Student: The target is a pentapeptide repeat-containing protein from Gammaproteobacteria: MRGVRLDGVDLSNASLPGCDLSQASLKGADLKWANLSECRLVSADFSGADLFHANLDLGTLDNGRFIKAQMFGANLNEVQALNVDFSGAFMKDIAMEEGDFSGSTFHHSFMLRAVLISSRLQDSQFYEAVLTGSALEEADFSRASITHSLLNGARMDNSLFSETDLQDSRFVNAVVTGADFSGARNIPPHLQEMIERE

The starting antibody Fv, numbered sequentially along each chain, is: VH: EVQLVESGGGLVQPGGSLRLSCAASGFTLSYYYMHWVRQAPGKGLEWVAGIIPEVDLTYYADSVKGRFTISADTSKNTAYLQMNSLRAEDTAVYYCARSERPGAGEFDYWGQGTLVTVSS VL: DIQMTQSPSSLSASVGDRVTITCRASQDINRYLAWYQQKPGKAPKLLISWDNDLASGVPSRFSGSGSGTDFTLTISSLQPEDFATYYCQQLYSYQKTFGQGTKVEIK

The two are predicted to dock like this:
């Protein structure tokens, strides 16, 4: 099924575990509750797709596009997702545990209560992203850019923010116990105070 | 059906205050971004303020920062614009608008506007 | 603030003409630009969503193009109902600034 064009198709509740949809176009497709566990989705385009509660766990998403995708409650646990574009995606309550999202882009994403526990987000980019109440415990944001973004109430226990740019981001009521900010840039004053109280 | 209805406009003297309301129906306000945009007579559109009600985040244009306050009451499905220290250049039709939650920001629904006139 | 400059500020055209309107951002705004149409006494109406996507119910004669700093709205064959003022709006930052507008008038 590589390279197929499935734009706008109804694949809601489809069961396609272990599929190869690399380079496929699924723009605007209905994938609500679809099972795409363990799929190869390299360079696939899900822009504008509805992935409400879709399961993509254990898959390979490298170079994929999820621009403006609806991903409420989707499962991306344990994916490899290098250099993926999630710009403008609705990612409330998304599961992204133990995945590798290095180099990925999350500009304008809505990630309220997203779960990123133990994930790799090295060299990733967040601009005007909402990460309020997210679970970031043990996540690696080394060299990421997290700017003009909202991380109020985020749990950042034992996470890495080494060499991370934090310009104009907000961390009110965040938990920073054990988090590493070595070489972080543009640390907001209220976050600096929280770090110093550790 | 999605509707936005502004109210609270009127005539006010310079230095005065006015509170605009934007009553939303057909959608849950806390799931969207809400904005105020104004248009002076014969002029273009000027974005004034925005709020993300679910996370209580507010932003303002430099021209109104410190004088205007945007807020939302999610229990009443209503956004507000408190305008203080009003000036003649604040005279405009004030629109409320919503934008999609996934950060995109385009304003897909607008109200009909309410006129604010600041004149002695 | 990101400044948006539209060109031209006004133009005259005939029904059936191809019309182009440009919008330039003061910095790279990626794909985050929208276009609106406004008729006198009415609220603006969305024409083009960000990433140059045509808004629902908008005729296919309207199209958007460009990214980065330079964007174009095109009306391929102007219709009588298209005489209006058009605005671009950057969506890159939370301060959603507009261009100054382009008035399209009947020749």
């Amino acid at each position: 099924m590589r390279g197929v064009r499935l734009d706008g198709v109804d694949l809601s509740n489809a069961s396609l575990p272990g599929c190869d949809l690399s380079q496929a176009s699924l723009k605007g497709a209905d994938l609500k509750w679809a099972n795409l566990s363990e799929c190869r989705l390299v360079s696939a385009d899900f822009s504008g797709a509805d992935l409400f509660h879709a399961n993509l766990d254990l898959g390979t998403l490298d170079n994929g596009r999820f621009i403006k995708a609806q991903m409420f409650g989707a499962n991306l646990n344990e994916v490899q997702a290098l250099n993926v574009d999630f710009s403008g995606a609705f990612m409330k309550d998304i599961a992204m545990e133990e995945g590798d999202f290095s180099g990925s882009t999350f500009h304008h994403s809505f990630m309220l209560r997203a779960v990123l526990i133990s994930s790799r987000l090295q060299d990733s980019q967040f601009y005007e992203a909402v990460l309020t109440g997210s679970a970031l415990e043990e996540a690696d944001f080394s060299r990421a850019s997290i700017t003009h973004s909202l991380l109020n109430g985020a749990r950042m226990d034992n996470s890495l923010f080494s060499e991370t740019d934090l310009q104009d981001s907000r961390f009110v009521n965040a938990v920073v116990t054990g988090a590493d900010f070595s070489g972080a840039r543009n640390i907001p004053p209220h976050l600096q105070e929280m770090i110093e109280r550790e | 059906e999605v509707q936005l209805v502004e109210s609270g406009g009127g005539l006010v003297q310079p230095g005065g205050s006015l509170r605009l309301s934007c009553a939303a129906s057909g959608f849950t306000l806390s799931y969207y971004y809400m904005h105020w945009v104004r248009q002076a007579p014969g002029k273009g559109l000027e974005w004034v303020a925005g709020i993300i009600p679910e996370v209580d985040l507010t932003y303002y244009a430099d021209s109104v920062k410190g004088r205007f306050t945007i807020s939302a009451d999610t229990s009443k499905n209503t956004a507000y614009l408190q305008m203080n220290s009003l000036r003649a250049e604040d005279t405009a039709v004030y629109y409320c608008a919503r934008s999609e939650r996934p950060g995109a920001g385009e304003f897909d629904y607008w109200g009909q506007g309410t006129l604010v006139t600041v004149s002695s | 603030d990101i400044q948006m400059t539209q060109s031209p500020s006004s133009l005259s055209a005939s029904v059936g003409d191809r019309v182009t309107i440009t919008c330039r951002a003061s910095q790279d705004i990626n794909r985050y630009l929208a276009w609106y149409q406004q008729k006198p006494g009415k609220a603006p109406k969305l024409l083009i969503s960000w990433d140059n996507d045509l808004a629902s119910g908008v005729p296919s004669r309207f199209s958007g193009s460009g990214s980065g700093t330079d964007f174009t709205l095109t009306i391929s064959s102007l219709q009588p109902e298209d005489f209006a003022t058009y605005y671009c709006q950057q969506l890159y930052s939370y301060q959603k600034t507009f261009g100054q507008g382009t008035k399209v008038e009947i020749k």

Tutor: All structures and binding effects here are computed rather than measured, and may be mistaken.

Student: The first round is L:D51M, in the light chain's CDR-L2. What does it do?

Tutor: L:D51 only grazes the target's R65 and I67. The edit ranks lower, and no reliable binding pose emerges. An acid may suit the neighborhood of positively charged R65 better than methionine does.

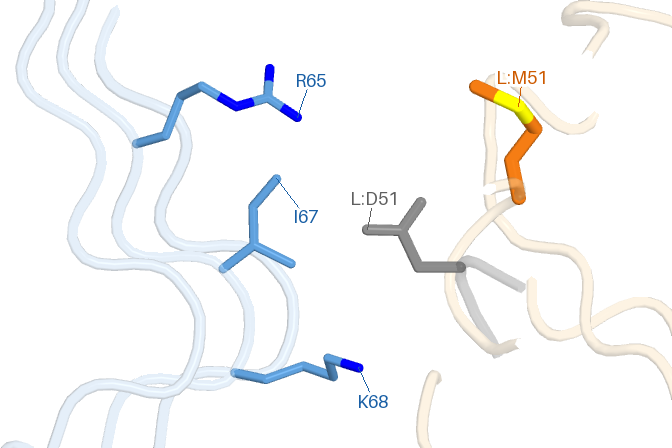
L:D51M near target R65, I67 and K68, with the old side chain gray, the new one orange and target residues blue. These views use one predicted model apiece and draw its polar contacts as dashes; the description keeps to bonds found in a majority of the models.

Student: What about H:Y33W+H:G103D, in the heavy chain?

Tutor: H:Y33 rests against target F110, and H:G103 brushes H108. The pair is a poorer predicted binder, with an uncertain pose. Both edits add bulk and one adds charge, but this round cannot separate their effects.

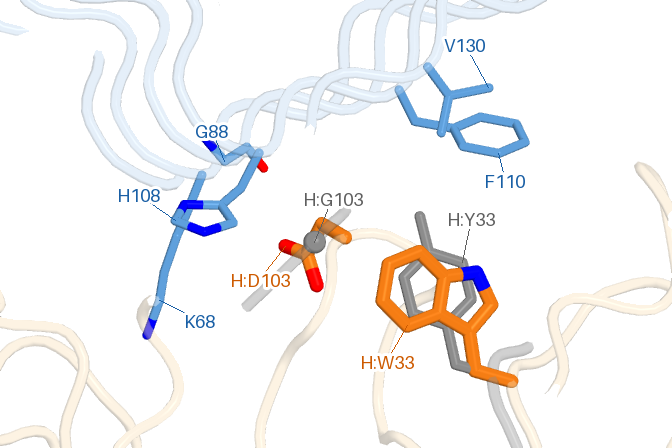
H:Y33W+H:G103D with target H108, F110 and nearby residues.

Student: And L:R31N+L:Y94R?

Tutor: L:R31 sits near the like charge of target R65, while L:Y94 lies against E128 and hydrogen-bonds with it. The predicted effect is positive, making this the current lead. L:N31 has no stable contact but may relieve repulsion. L:R94 keeps the E128 contacts and adds a hydrogen bond to the H148 backbone. Either edit could be responsible. Elsewhere, H:G103 gains a backbone bond to target G88, while L:W50 and L:D53 lose polar links to K68.

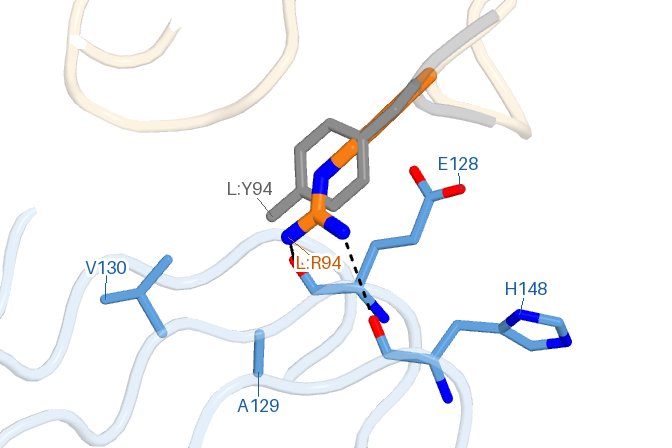
L:Y94R with target E128, A129, V130 and H148.

Student: How does L:Y92W fare?

Tutor: L:Y92, in CDR-L3, leans on target Y127 and makes a backbone hydrogen bond to H108. Tryptophan is expected to enhance affinity greatly, and joins the current lead. It keeps that bond and packs against H107, H108 and Y127, so its broader ring probably covers this aromatic patch more fully.

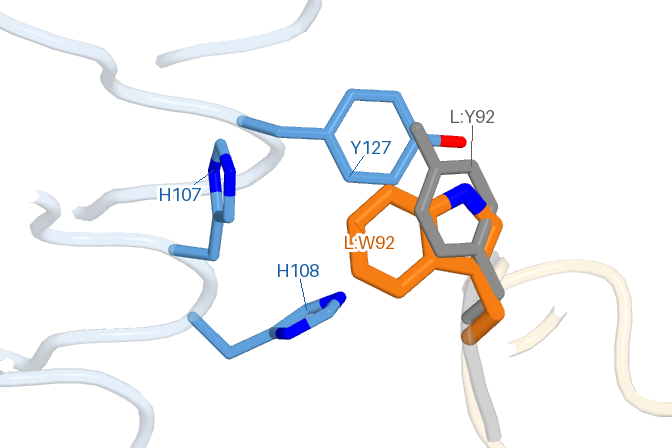
L:Y92W with target H107, H108 and Y127.

Student: What happens with the reversion L:R94Y?

Tutor: L:R94 engages target E128 and the H148 backbone. Restoring tyrosine ranks lower. The E128 contacts survive, but the H148 bond goes, as does a salt bridge from H:E106 to target K68. This suggests arginine itself contributes, perhaps through its reach and its charge near acidic E128.

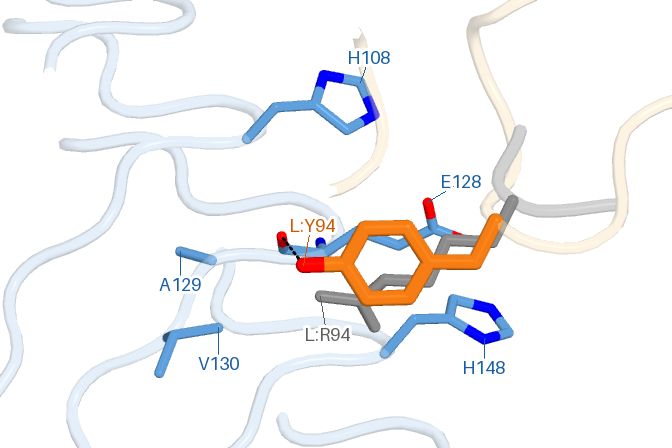
L:R94Y with target H108, E128, A129, V130 and H148.

Student: And L:S93N, next door?

Tutor: L:S93 makes only glancing contact with target Y127 and E128. The edit is predicted to be deleterious. Asparagine packs against Y127, but H:G103 loses its backbone bond to G88. The contacts offer no clear explanation.

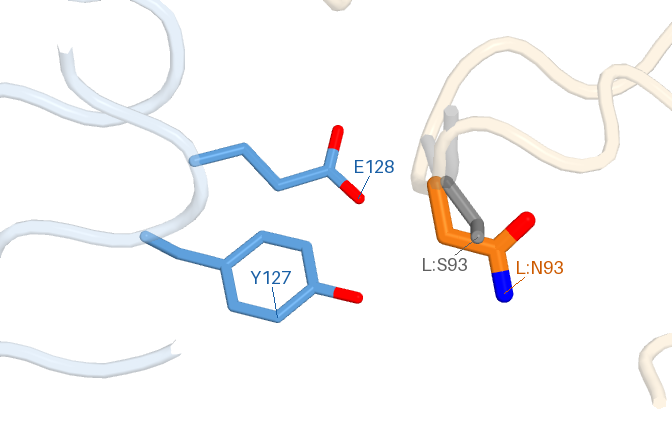
L:S93N with target Y127 and E128.

Student: What does H:V55L do?

Tutor: H:V55, in CDR-H2, nestles among target F110, V130, T132 and L150. Leucine makes a poorer predicted binder. Although larger, it only skims L112, V130, T132 and L150, so compact, branched valine seems to fit this surface better.

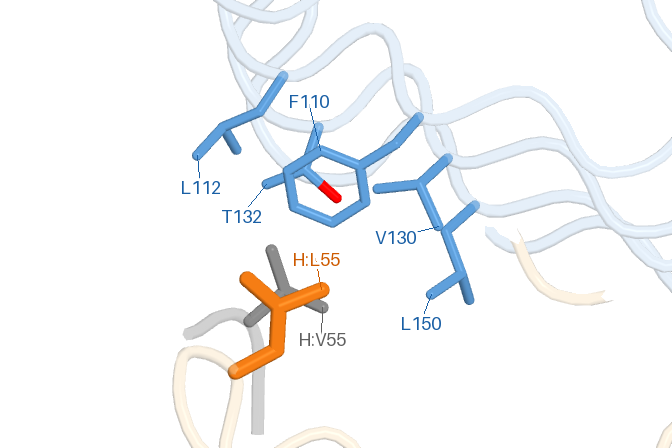
H:V55L with target F110, L112, V130, T132 and L150.

Student: How about H:E54W?

Tutor: H:E54 forms a salt bridge with target K92 and lies against F110 and L112. The predicted effect is strongly negative, and the pose becomes unreliable. Tryptophan cannot pair with the lysine's charge and may also be too bulky.

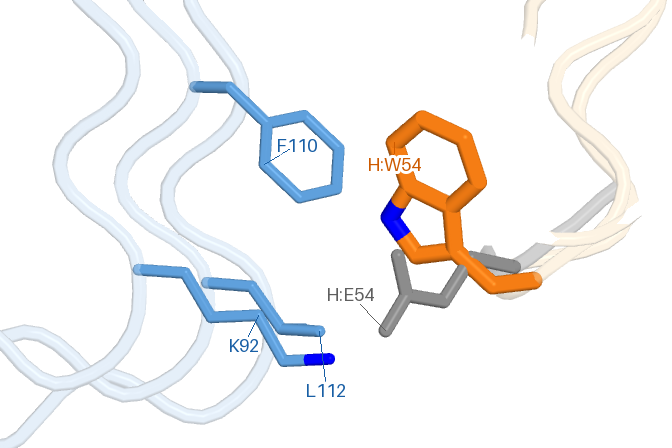
H:E54W, overlaid on the current lead's pose, with target K92, F110 and L112.

Student: And H:R101P, in CDR-H3?

Tutor: H:R101 rests on target F90. Proline is predicted to be neutral and is not kept. It touches both F90 and F110, but other contacts go, including the salt bridge from H:E106 to K68. Gains and losses may cancel, and arginine's charge seems dispensable.

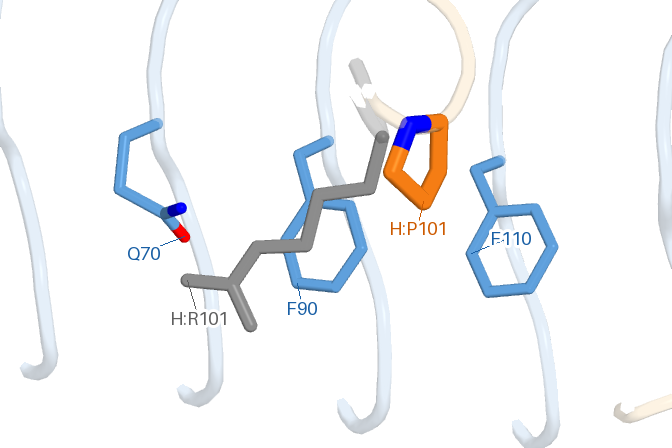
H:R101P with target Q70, F90 and F110.

Student: What comes of L:R94S?

Tutor: L:R94 packs against target E128 and hydrogen-bonds to the backbones of E128 and H148. Serine is expected to reduce affinity. Of those contacts, only a bond from its own backbone to E128 remains. Like tyrosine, it lacks both the charge and the H148 link, which may explain their shared outcome.

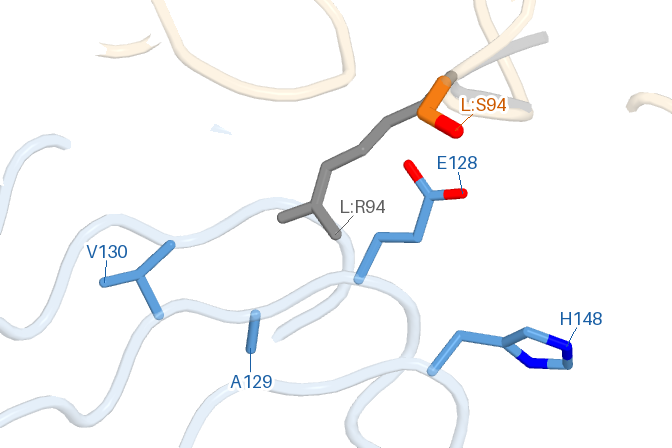
L:R94S with target E128, A129, V130 and H148.

Student: What about H:V55D?

Tutor: H:V55 sits on the largely nonpolar patch of target F110, V130, T132 and L150. Aspartate ranks far lower, with no dependable pose. Burying a charge there is probably costly.

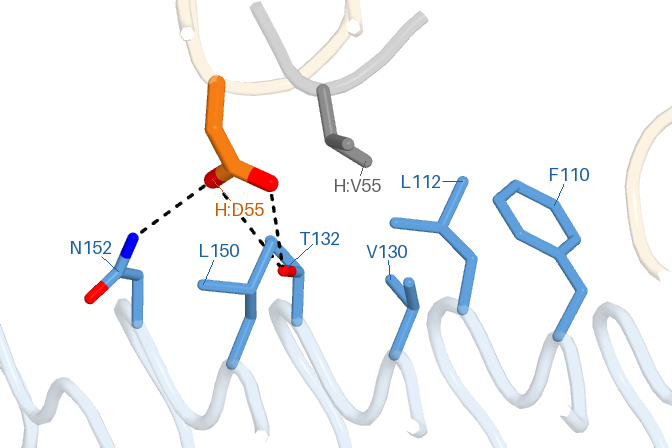
H:V55D with target F110, L112, V130, T132, L150 and N152.

Student: And H:Y33W by itself?

Tutor: In the current lead, H:Y33 only brushes target F110. The ranking hardly moves, so tyrosine stays. Tryptophan finds no lasting contact. That casts suspicion on H:G103D in the second round, although the surrounding design has since changed.

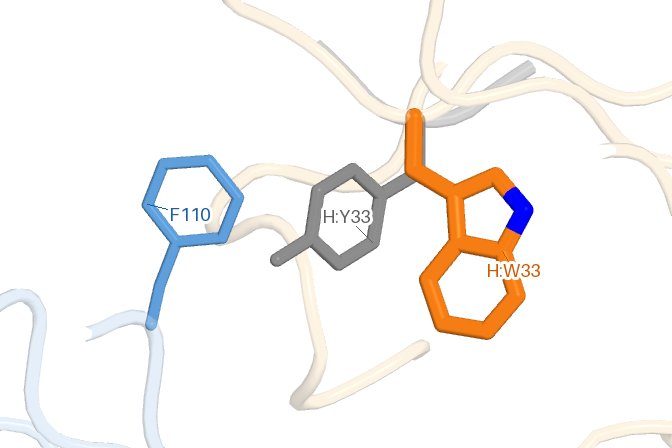
H:Y33W with target F110.

Student: How does H:V55F do?

Tutor: H:V55 fits against target F110, V130, T132 and L150. Phenylalanine is a much poorer predicted binder, and its pose is uncertain. Taken with leucine and aspartate, this suggests the site needs a side chain that is both nonpolar and small.

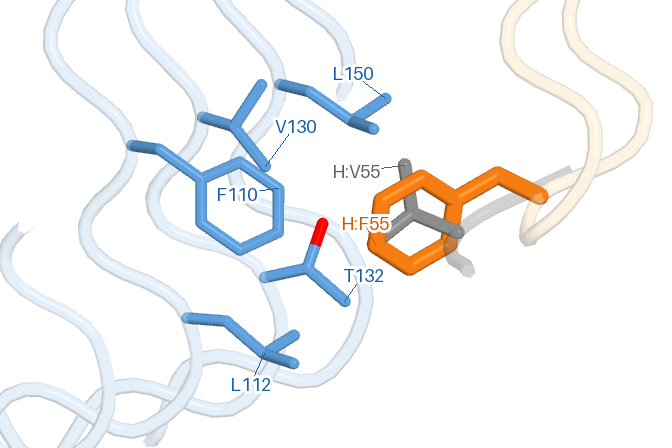
H:V55F with target F110, L112, V130, T132 and L150.

Student: And H:Y33I?

Tutor: H:Y33, in CDR-H1, has just that faint contact with target F110. Isoleucine is predicted to be highly beneficial and enters the current lead. It has no persistent target contact itself, but H:R101 now packs against F110, and H:P102 against G88 and A89, while H:G103 loses its bond to G88. The effect may be indirect: a smaller side chain could let CDR-H3 settle in a way that tyrosine and tryptophan do not.

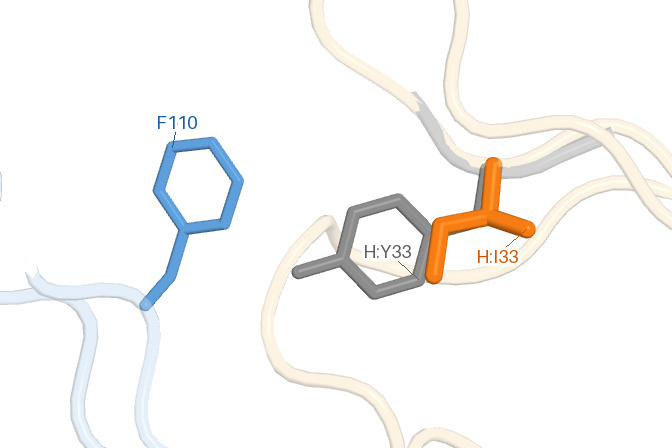
H:Y33I with target F110.

Student: Which design is best overall?

Tutor: The one carrying H:Y33I+L:R31N+L:Y92W+L:Y94R. It ranks far higher than the start, and its interface is predicted with confidence: VH: EVQLVESGGGLVQPGGSLRLSCAASGFTLSYYIMHWVRQAPGKGLEWVAGIIPEVDLTYYADSVKGRFTISADTSKNTAYLQMNSLRAEDTAVYYCARSERPGAGEFDYWGQGTLVTVSS VL: DIQMTQSPSSLSASVGDRVTITCRASQDINNYLAWYQQKPGKAPKLLISWDNDLASGVPSRFSGSGSGTDFTLTISSLQPEDFATYYCQQLWSRQKTFGQGTKVEIK

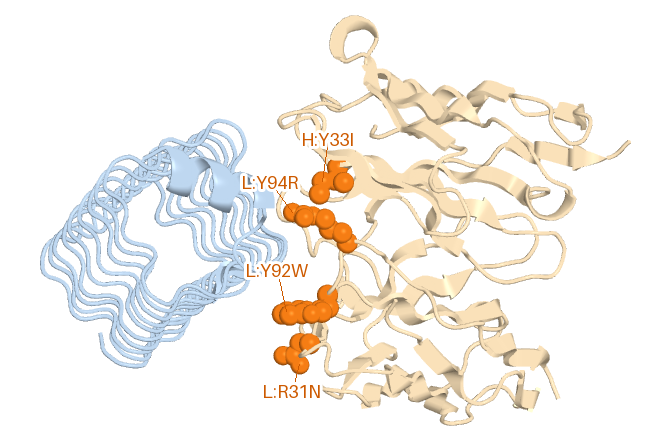
The final complex, with the target pale blue, the binder pale orange and side chains that differ from the start as orange spheres.

Student: So what does this target want from a binder?

Tutor: The predictions favor a broad aromatic at L:92 against target H107, H108 and Y127, and arginine at L:94 reaching E128 and H148. They favor compact valine at H:55 on the patch around V130 and L150, and acids at H:54, L:51 and L:53, facing target K92, R65 and K68 respectively.

Isoleucine is preferred over an aromatic at H:33, apparently helping H:R101 and H:P102 cover target F90 and F110. L:Y32 and L:W50, both untested, hold the region around target S87. Asparagine at L:31 is plausible, but its effect is never isolated.

The predictions argue against bulk or negative charge at H:55, swapping the acids at H:54 or L:51 for hydrophobic residues, tyrosine or serine at L:94, asparagine at L:93 and, tentatively, aspartate at H:103.